# Nanobody replacements against a Staphylococcus DUF7448 domain-containing protein

Target sequence: MYNNYKKFEEIKEEILYKRVTAWTDETLILDDGTVIEIVESEQDCCARAGGIWSNVKLDALITNVKIENEITRPILEDYPDDETESLATVVLYHNQNPIAQGSCYADAGNSDFYYSVCSLKIKDIHYPVVKHG

Starting nanobody, numbered sequentially along the chain: QVQLVESGGGLVQAGGTLKLSCAASGSSISTLLLAWYRQAPGKQRELVASIGRSGSAAYADSVKGRFTISKDNAENTLYLRMNSLKPEDTAVYYCKAFSLFGAGGTHYWGQGTQVTVSS

Computed backbone of the complex, before any changes:
């Protein structure tokens, strides 16, 4: 089964100028009923991806969204080249003020041989945030 | 700071079963991505199984169908049930937790428990 993807920037068409009215660790709900989920949109074998929402401020108008703080780093201290992960933060803004943060990760399993993708999902469309592998 | 303590390792004959436990303290495991790793003598540490916050599990190909990862949020404990053990499963088994709270996320490791599978 193949997921439907759009470029991350296209998520703006779905979320700008709306307000977050409720949230959980993995879900934001907007004032028009739009649901934004952080999901593991691809994974192979033992690789995992996902994320959490935090620092959510309700009822502020969303005027921008960005992927920030992208890093790639080792998971295994003693074998830093063997298994690595990529991290990124989705930030929703009201003007210059952050109003929600989605901390996202993706790894590639043993020896970085596999792959995973963390995406934001709205309805049946996935907007990739970070992938590894 | 999360602390992880493994137990349940030991010597077992090939074909046998063993259940490992990992007791967590300092944070609720309901907020963590949890995993078991293992390291055989002279080899790199490898991922065996992981379990997400919602309880979804993933496994390395070498253990799929034989090992089961599970957790009990109320007991703050991660488990690994190992069936049909082979000598190749001989290793020190480590519990790992990954917290996405805080900047950049943090990995925490236990000190390990030895599993030895005799032929």
């Amino acid at each position: 089964m193949y997921n439907n993807y759009k470029k991350f920037e296209e998520i703006k068409e779905e979320i700008l100028y709306k307000r977050v009215t409720a949230w959980t660790d993995e879900t934001l709900i907007l004032d028009d009923g739009t649901v934004i989920e952080i999901v593991e949109s691809e994974q192979d074998c033992c690789a995992r991806a996902g994320g959490i929402w935090s620092n959510v401020k309700l009822d502020a108008l969303i005027t921008n969204v960005k992927i920030e703080n992208e890093i790639t780093r080792p998971i295994l201290e003693d074998y830093p080249d063997d298994e690595t992960e990529s991290l990124a933060t989705v930030v929703l803004y009201h003007n210059q003020n952050p109003i929600a943060q989605g901390s996202c990760y993706a790894d590639a399993g043993n020896s970085d041989f596999y792959y995973s993708v963390c995406s934001l999902k709205i309805k049946d469309i996935h907007y990739p945030v970070v992938k590894h592998g | 700071q999360v602390q992880l303590v493994e137990s349940g390792g030991g010597l077992v004959q090939a074909g046998g079963t063993l259940k490992l436990s990992c007791a967590a303290s300092g944070s609720s495991i309901s907020t963590l991505l949890l995993a078991w790793y293992r390291q055989a003598p002279g080899k790199q540490r490898e991922l065996v199984a992981s379990i997400g916050r919602s309880g979804s599990a993933a496994y390395a190909d070498s253990v799929k169908g034989r090992f089961t990862i599970s957790k009990d949020n109320a007991e703050n404990t991660l488990y690994l049930r190992m069936n049909s053990l082979k000598p190749e499963d001989t290793a020190v088994y480590y519990c790992k937790a990954f917290s996405l709270f805080g900047a950049g996320g943090t990995h925490y490791w236990g000190q390990g428990t030895q599993v030895t599978v005799s032929s």

All structures and outcomes here are computed predictions, and none has been confirmed by experiment.

## CDR1 and CDR2 around target Ile52

Step 1. If the binder is given L33F, it will likely bind the target better. In CDR1, Leu33 rests against target Tyr105 alone, while Phe33 also reaches target Gly50, Gly51 and Ile52. Glycines leave a strand's backbone exposed, and a flat ring probably covers that surface better than leucine does. L33F is carried forward.

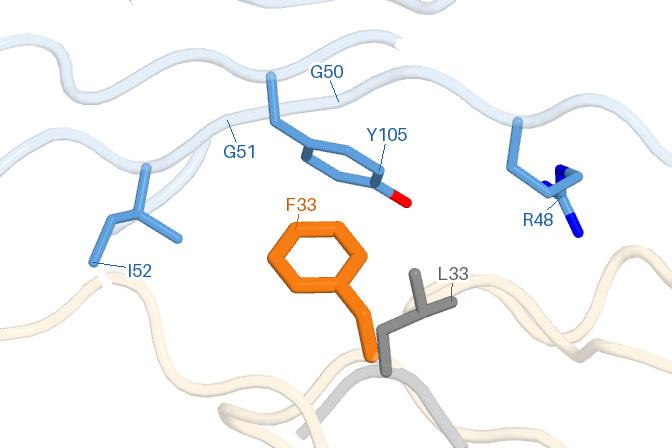
L33F near target Gly50, Gly51, Ile52 and Tyr105, with the old side chain gray, the new one orange and target residues blue. Throughout, dashed lines are the polar contacts of just the one model drawn; the text follows the consensus of the predictions, so the two can differ.

Step 2. R53L, compared with the best design so far, produces tighter predicted binding. In CDR2, Arg53 forms salt bridges with target Asp25 and Glu26. Leu53 gives these up and lies against target Glu26 and Ile52. Binder Thr31 now meets that isoleucine too, and binder Ser50 and Ser54 gain hydrogen bonds to target Arg48 and Glu26 respectively, though binder Ser56 loses one to Arg48. A better seated loop may outweigh the salt bridges. R53L is kept.

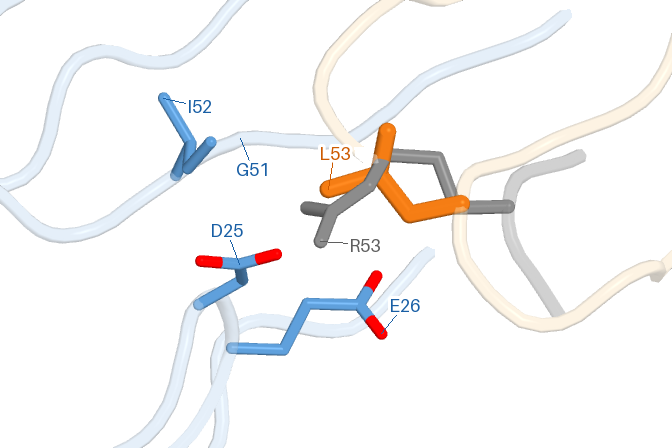
R53L beside target Asp25, Glu26 and Ile52.

## CDR2 and CDR3 around target Arg48 and Arg73

Step 3. For the variant with S54G and H107W, predicted affinity falls sharply relative to the best design so far. In CDR2, Gly54 loses the serine's hydrogen bond to target Glu26. In CDR3, Trp107 retains the histidine's contacts with target Ile75 and Glu85 and adds target Arg73. Either the missing hydroxyl or the bulkier ring could be responsible, and both replacements are dropped.

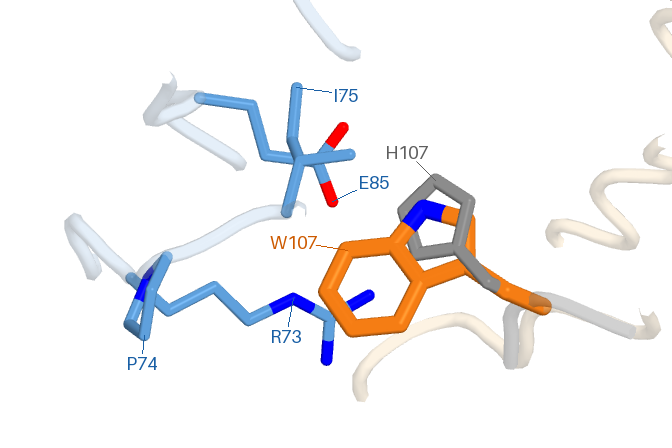
H107W among target Arg73, Ile75 and Glu85.

Step 4. I'd call A58P neutral for predicted binding. Alanine and proline at this CDR2 position both lean on target Arg48, and a lost contact between binder Phe98 and target Leu87 has no evident cost. The binder keeps Ala58.

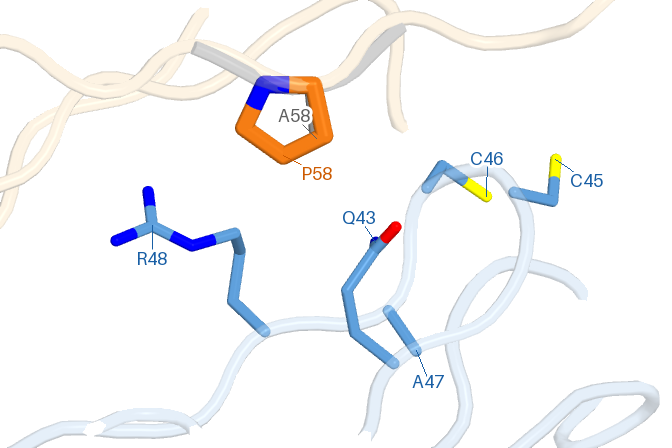
A58P near target Cys45, Cys46 and Arg48.

Step 5. Y59I with G105S is likely a setback. CDR2 position 59 only grazes target Cys45 and Cys46 with either side chain, and CDR3 position 105 keeps its backbone hydrogen bond to target Arg73. Binder Ala58 gains contact with target Cys46, while binder Ser50 loses its bond to target Arg48. These small shifts do not clearly explain the result. Neither replacement is kept.

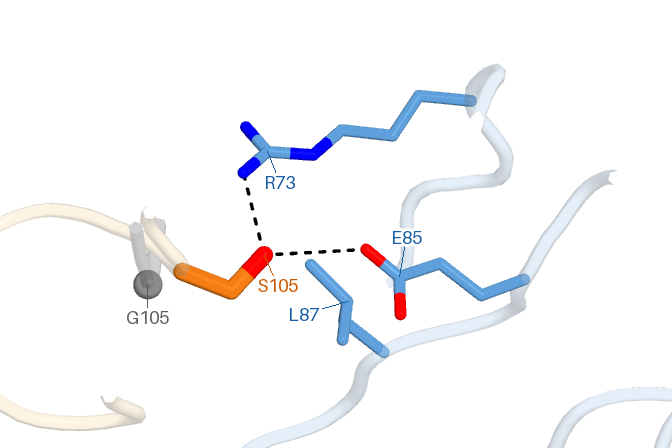
G105S beside target Arg73, Glu85 and Leu87.

Step 6. If the binder is given S50L, it will likely bind far worse. Binder Ser50 hydrogen-bonds to target Arg48, and with leucine there the nanobody can no longer be placed reliably on the target. A larger, nonpolar side chain may fit poorly against the arginine. Ser50 stays.

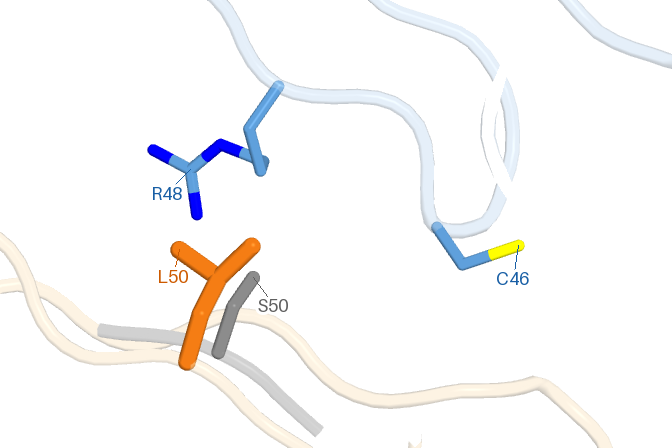
S50L near target Cys46 and Arg48.

Step 7. S56A, set against the best design so far, gives about equivalent modelled binding. This CDR2 residue bonds to target Arg48 through its backbone, which alanine can do just as serine does. The replacement is not adopted.

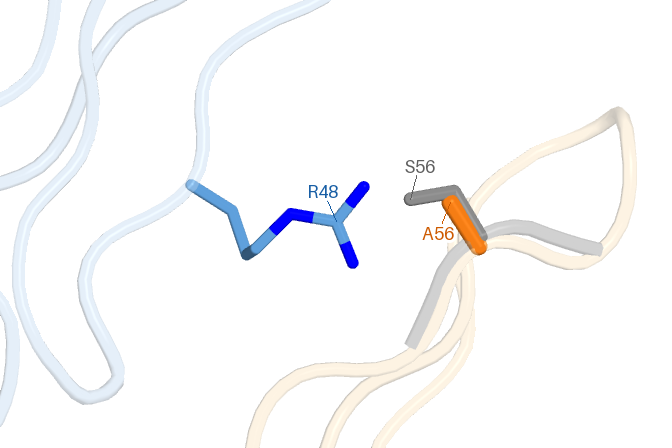
S56A next to target Arg48.

Step 8. With S54D and G105R, expected affinity drops steeply. No dependable complex emerges, so the new contacts are unknown. Aspartate would put a negative charge where binder Ser54 bonds to target Glu26, and arginine a positive one where binder Gly105 bonds to target Arg73. Repulsion is plausible at either site, and the pair is discarded.

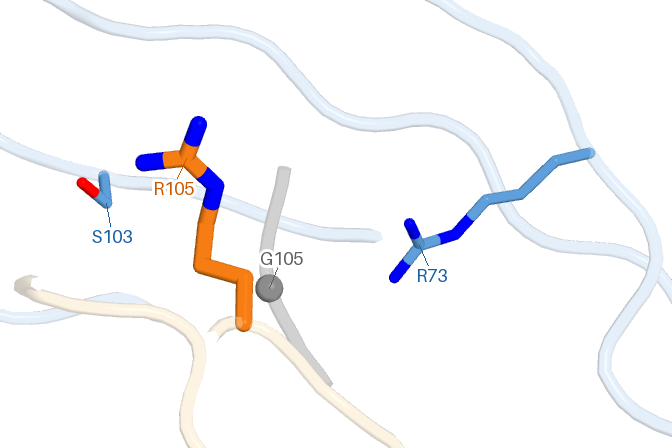
G105R laid onto the earlier design's pose, near target Arg73 and Ser103.

Step 9. I'd call F98R with G105S a winner for predicted binding. In CDR3, Phe98 lies against target Glu85, Leu87 and Tyr105. Arg98 still touches that tyrosine, hydrogen-bonds to it, and forms salt bridges with target Glu85 and Asp107. Binder Ser105 retains the backbone bond to target Arg73, adds hydrogen bonds to target Arg73 and Glu85, and covers target Leu87. Elsewhere, binder Ser56 regains its second bond to target Arg48, while binder Gly104 loses one to target Arg73.

A positive charge seems well suited to this acidic patch. The serine made none of its extra contacts in step 5, so the two replacements may cooperate, but neither is tested alone. Both are carried forward.

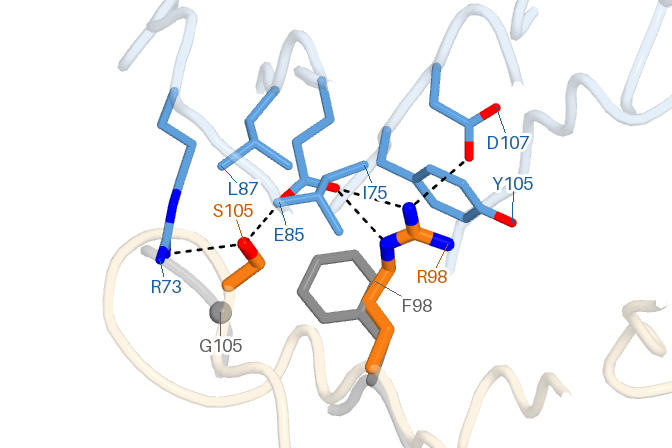
F98R and G105S among target Arg73, Glu85, Leu87, Tyr105 and Asp107.

Step 10. S50A is likely a major setback. In the best design so far, Ser50 holds target Arg48 through both backbone and side-chain hydrogen bonds, and the alanine variant has no trustworthy placement. Since a smaller residue fails as leucine did, crowding cannot be the whole reason, and the hydroxyl may matter. Ser50 is retained.

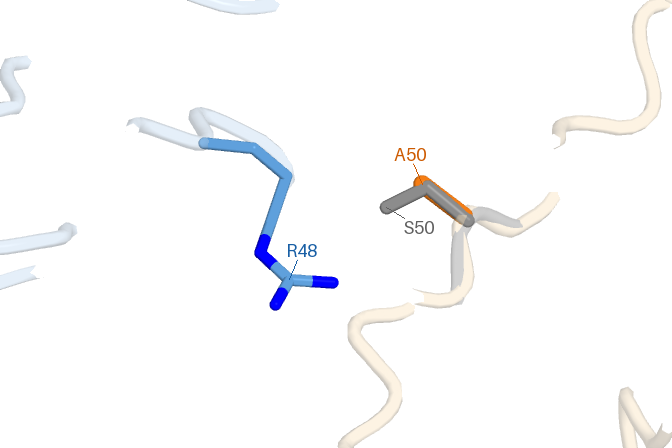
S50A overlaid on the earlier design's pose, beside target Arg48.

Step 11. Given A58V, the binder will likely bind much as before. Valine keeps alanine's contact with target Arg48 and adds target Cys46, while binder Ser50 loses both bonds to Arg48. The changes may cancel, or the serine may matter for something beyond those bonds, such as the shape of CDR2. Ala58 stays.

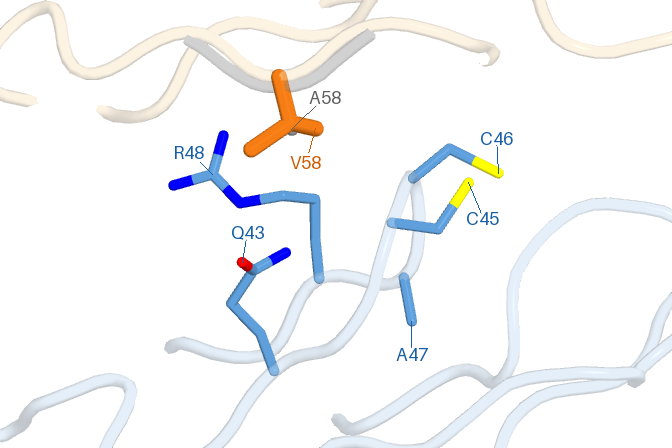
A58V near target Cys45, Cys46 and Arg48.

Step 12. S50H with R98G produces much looser predicted binding than the best design so far. The binding mode becomes uncertain. The pair removes both the serine facing target Arg48 and the arginine bridging target Glu85 and Asp107, so the blame cannot be divided. Both replacements are rejected.

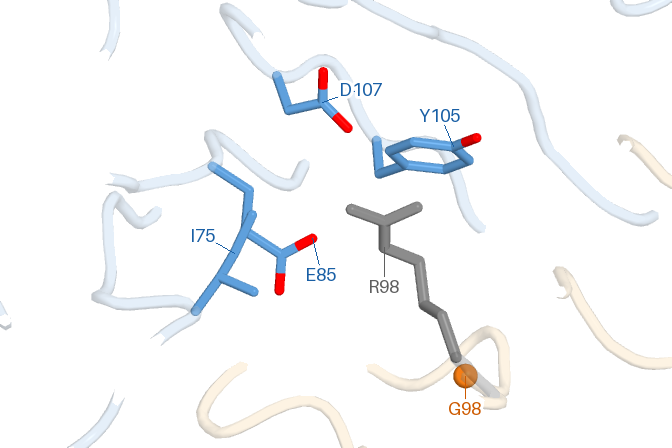
R98G placed on the earlier design's pose, with target Glu85, Tyr105 and Asp107.

## CDR1 and CDR2 around target Glu26, Arg48 and Tyr105

Step 13. For the variant with F33E and G52S, computed affinity falls a long way. Binder Glu33 still touches target Tyr105, but it loses the ring's contacts with target Gly50 and Gly51 and brings a like charge close to target Glu26. CDR2 position 52 only brushes target Arg48, as glycine or serine. Binder Thr31 and Ser50 also lose their contacts. Repulsion and poorer packing are plausible causes, though the added serine may contribute. Neither is kept.

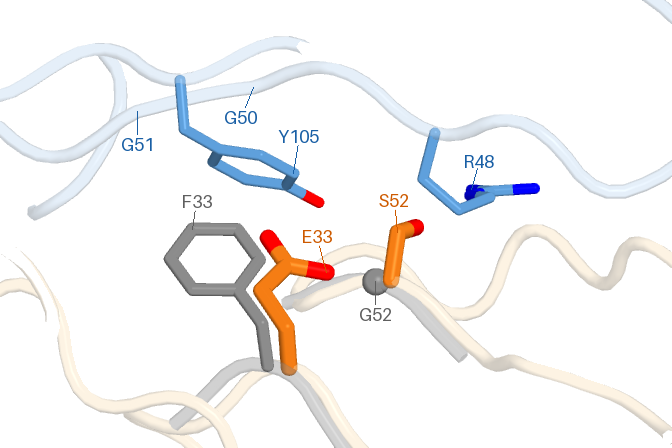
F33E and G52S near target Arg48, Gly50, Gly51 and Tyr105.

Step 14. I'd call F33M with L53I a loser for predicted binding. Binder Met33 keeps target Tyr105 but leaves the two glycines, and binder Ile53 keeps target Glu26 but leaves target Ile52. A few contacts elsewhere also disappear, including binder Arg45 with target Leu76. Both new residues are hydrophobic, which suggests that shape matters here too. The binder retains Phe33 and Leu53.

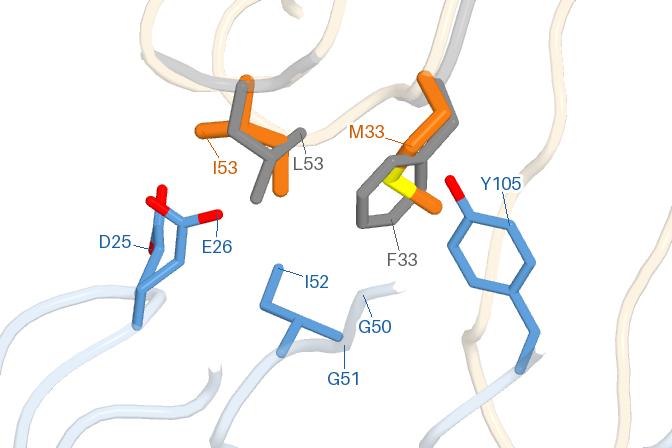
L53I and F33M among target Glu26, Gly50, Gly51, Ile52 and Tyr105.

Step 15. A57T is likely a wash. This CDR2 position hardly reaches target Arg48 with either residue, so the added hydroxyl and methyl apparently find little to engage. Ala57 stays.

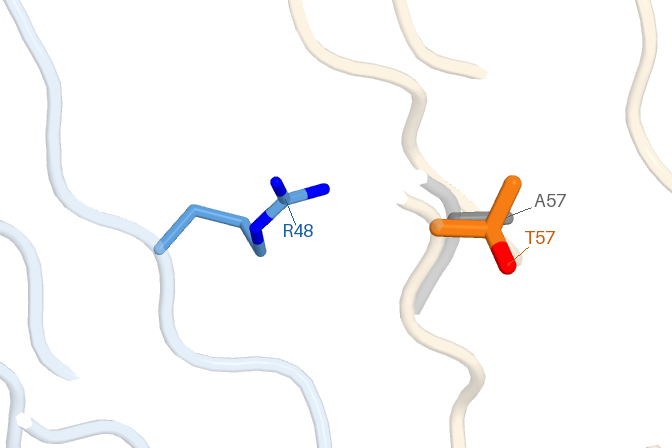
A57T near target Arg48.

Step 16. If the binder is given G52T and S54D, it will likely bind far worse. There is no reliable complex from which to read new contacts. Threonine may strain CDR2 where glycine only skims target Arg48, and aspartate may repel target Glu26, the partner of binder Ser54. Both variants containing S54D fare badly, but each carries a second replacement. The pair is dropped.

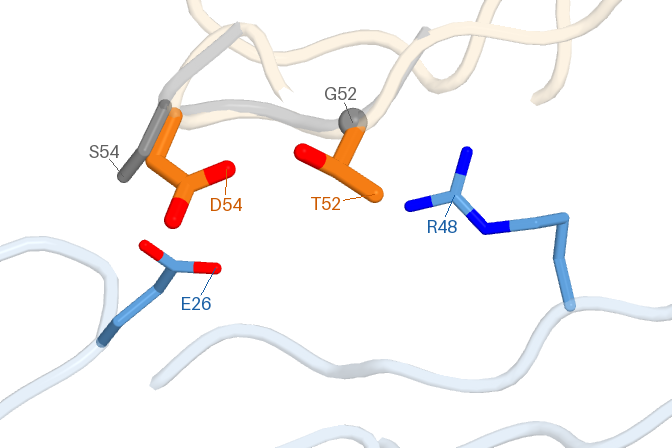
G52T and S54D laid onto the earlier design's pose, beside target Glu26 and Arg48.

## The whole interface

The best design overall carries L33F, R53L, F98R and G105S. It is predicted to bind far better than the starting nanobody, and its interface is modelled with confidence.

Final sequence: QVQLVESGGGLVQAGGTLKLSCAASGSSISTLFLAWYRQAPGKQRELVASIGLSGSAAYADSVKGRFTISKDNAENTLYLRMNSLKPEDTAVYYCKARSLFGAGSTHYWGQGTQVTVSS

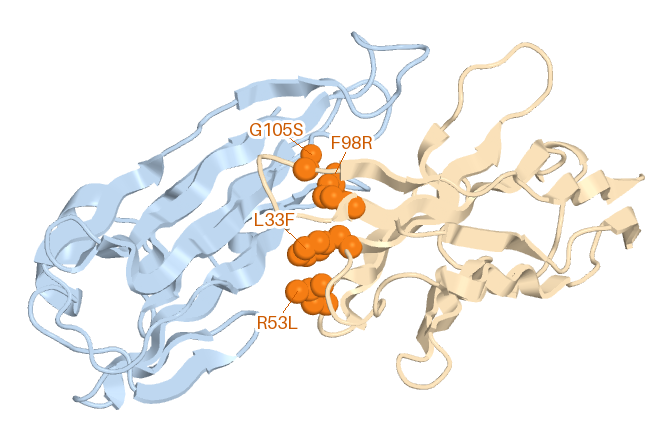
The final complex, with the target pale blue, the binder pale orange and side chains that differ from the start as orange spheres.

The predictions favor well-shaped hydrophobic cover over target Gly50, Gly51, Ile52 and Tyr105. The binder supplies it with an aromatic ring at 33 and leucine at 53, alongside Leu100 and Phe101. Around this patch they favor matched polar groups: binder Arg98 with Ser105 facing target Arg73, Glu85 and Asp107, binder Ser50 at target Arg48, and probably binder Ser54 at target Glu26. Framework residues Tyr37, Gln44, Arg45 and Trp109 hold the target loop from Leu76 to Glu83, though no step tests them.

Binder positions 56 to 58 accept the modest replacements tried without predicted gain. The clearest thing to avoid is replacing binder Ser50. On the weaker evidence of paired replacements, the predictions also disfavor acidic residues near target Glu26, arginine at binder 105 beside target Arg73, and hydrophobic substitutes at binder 33 and 53 that cover less of the target.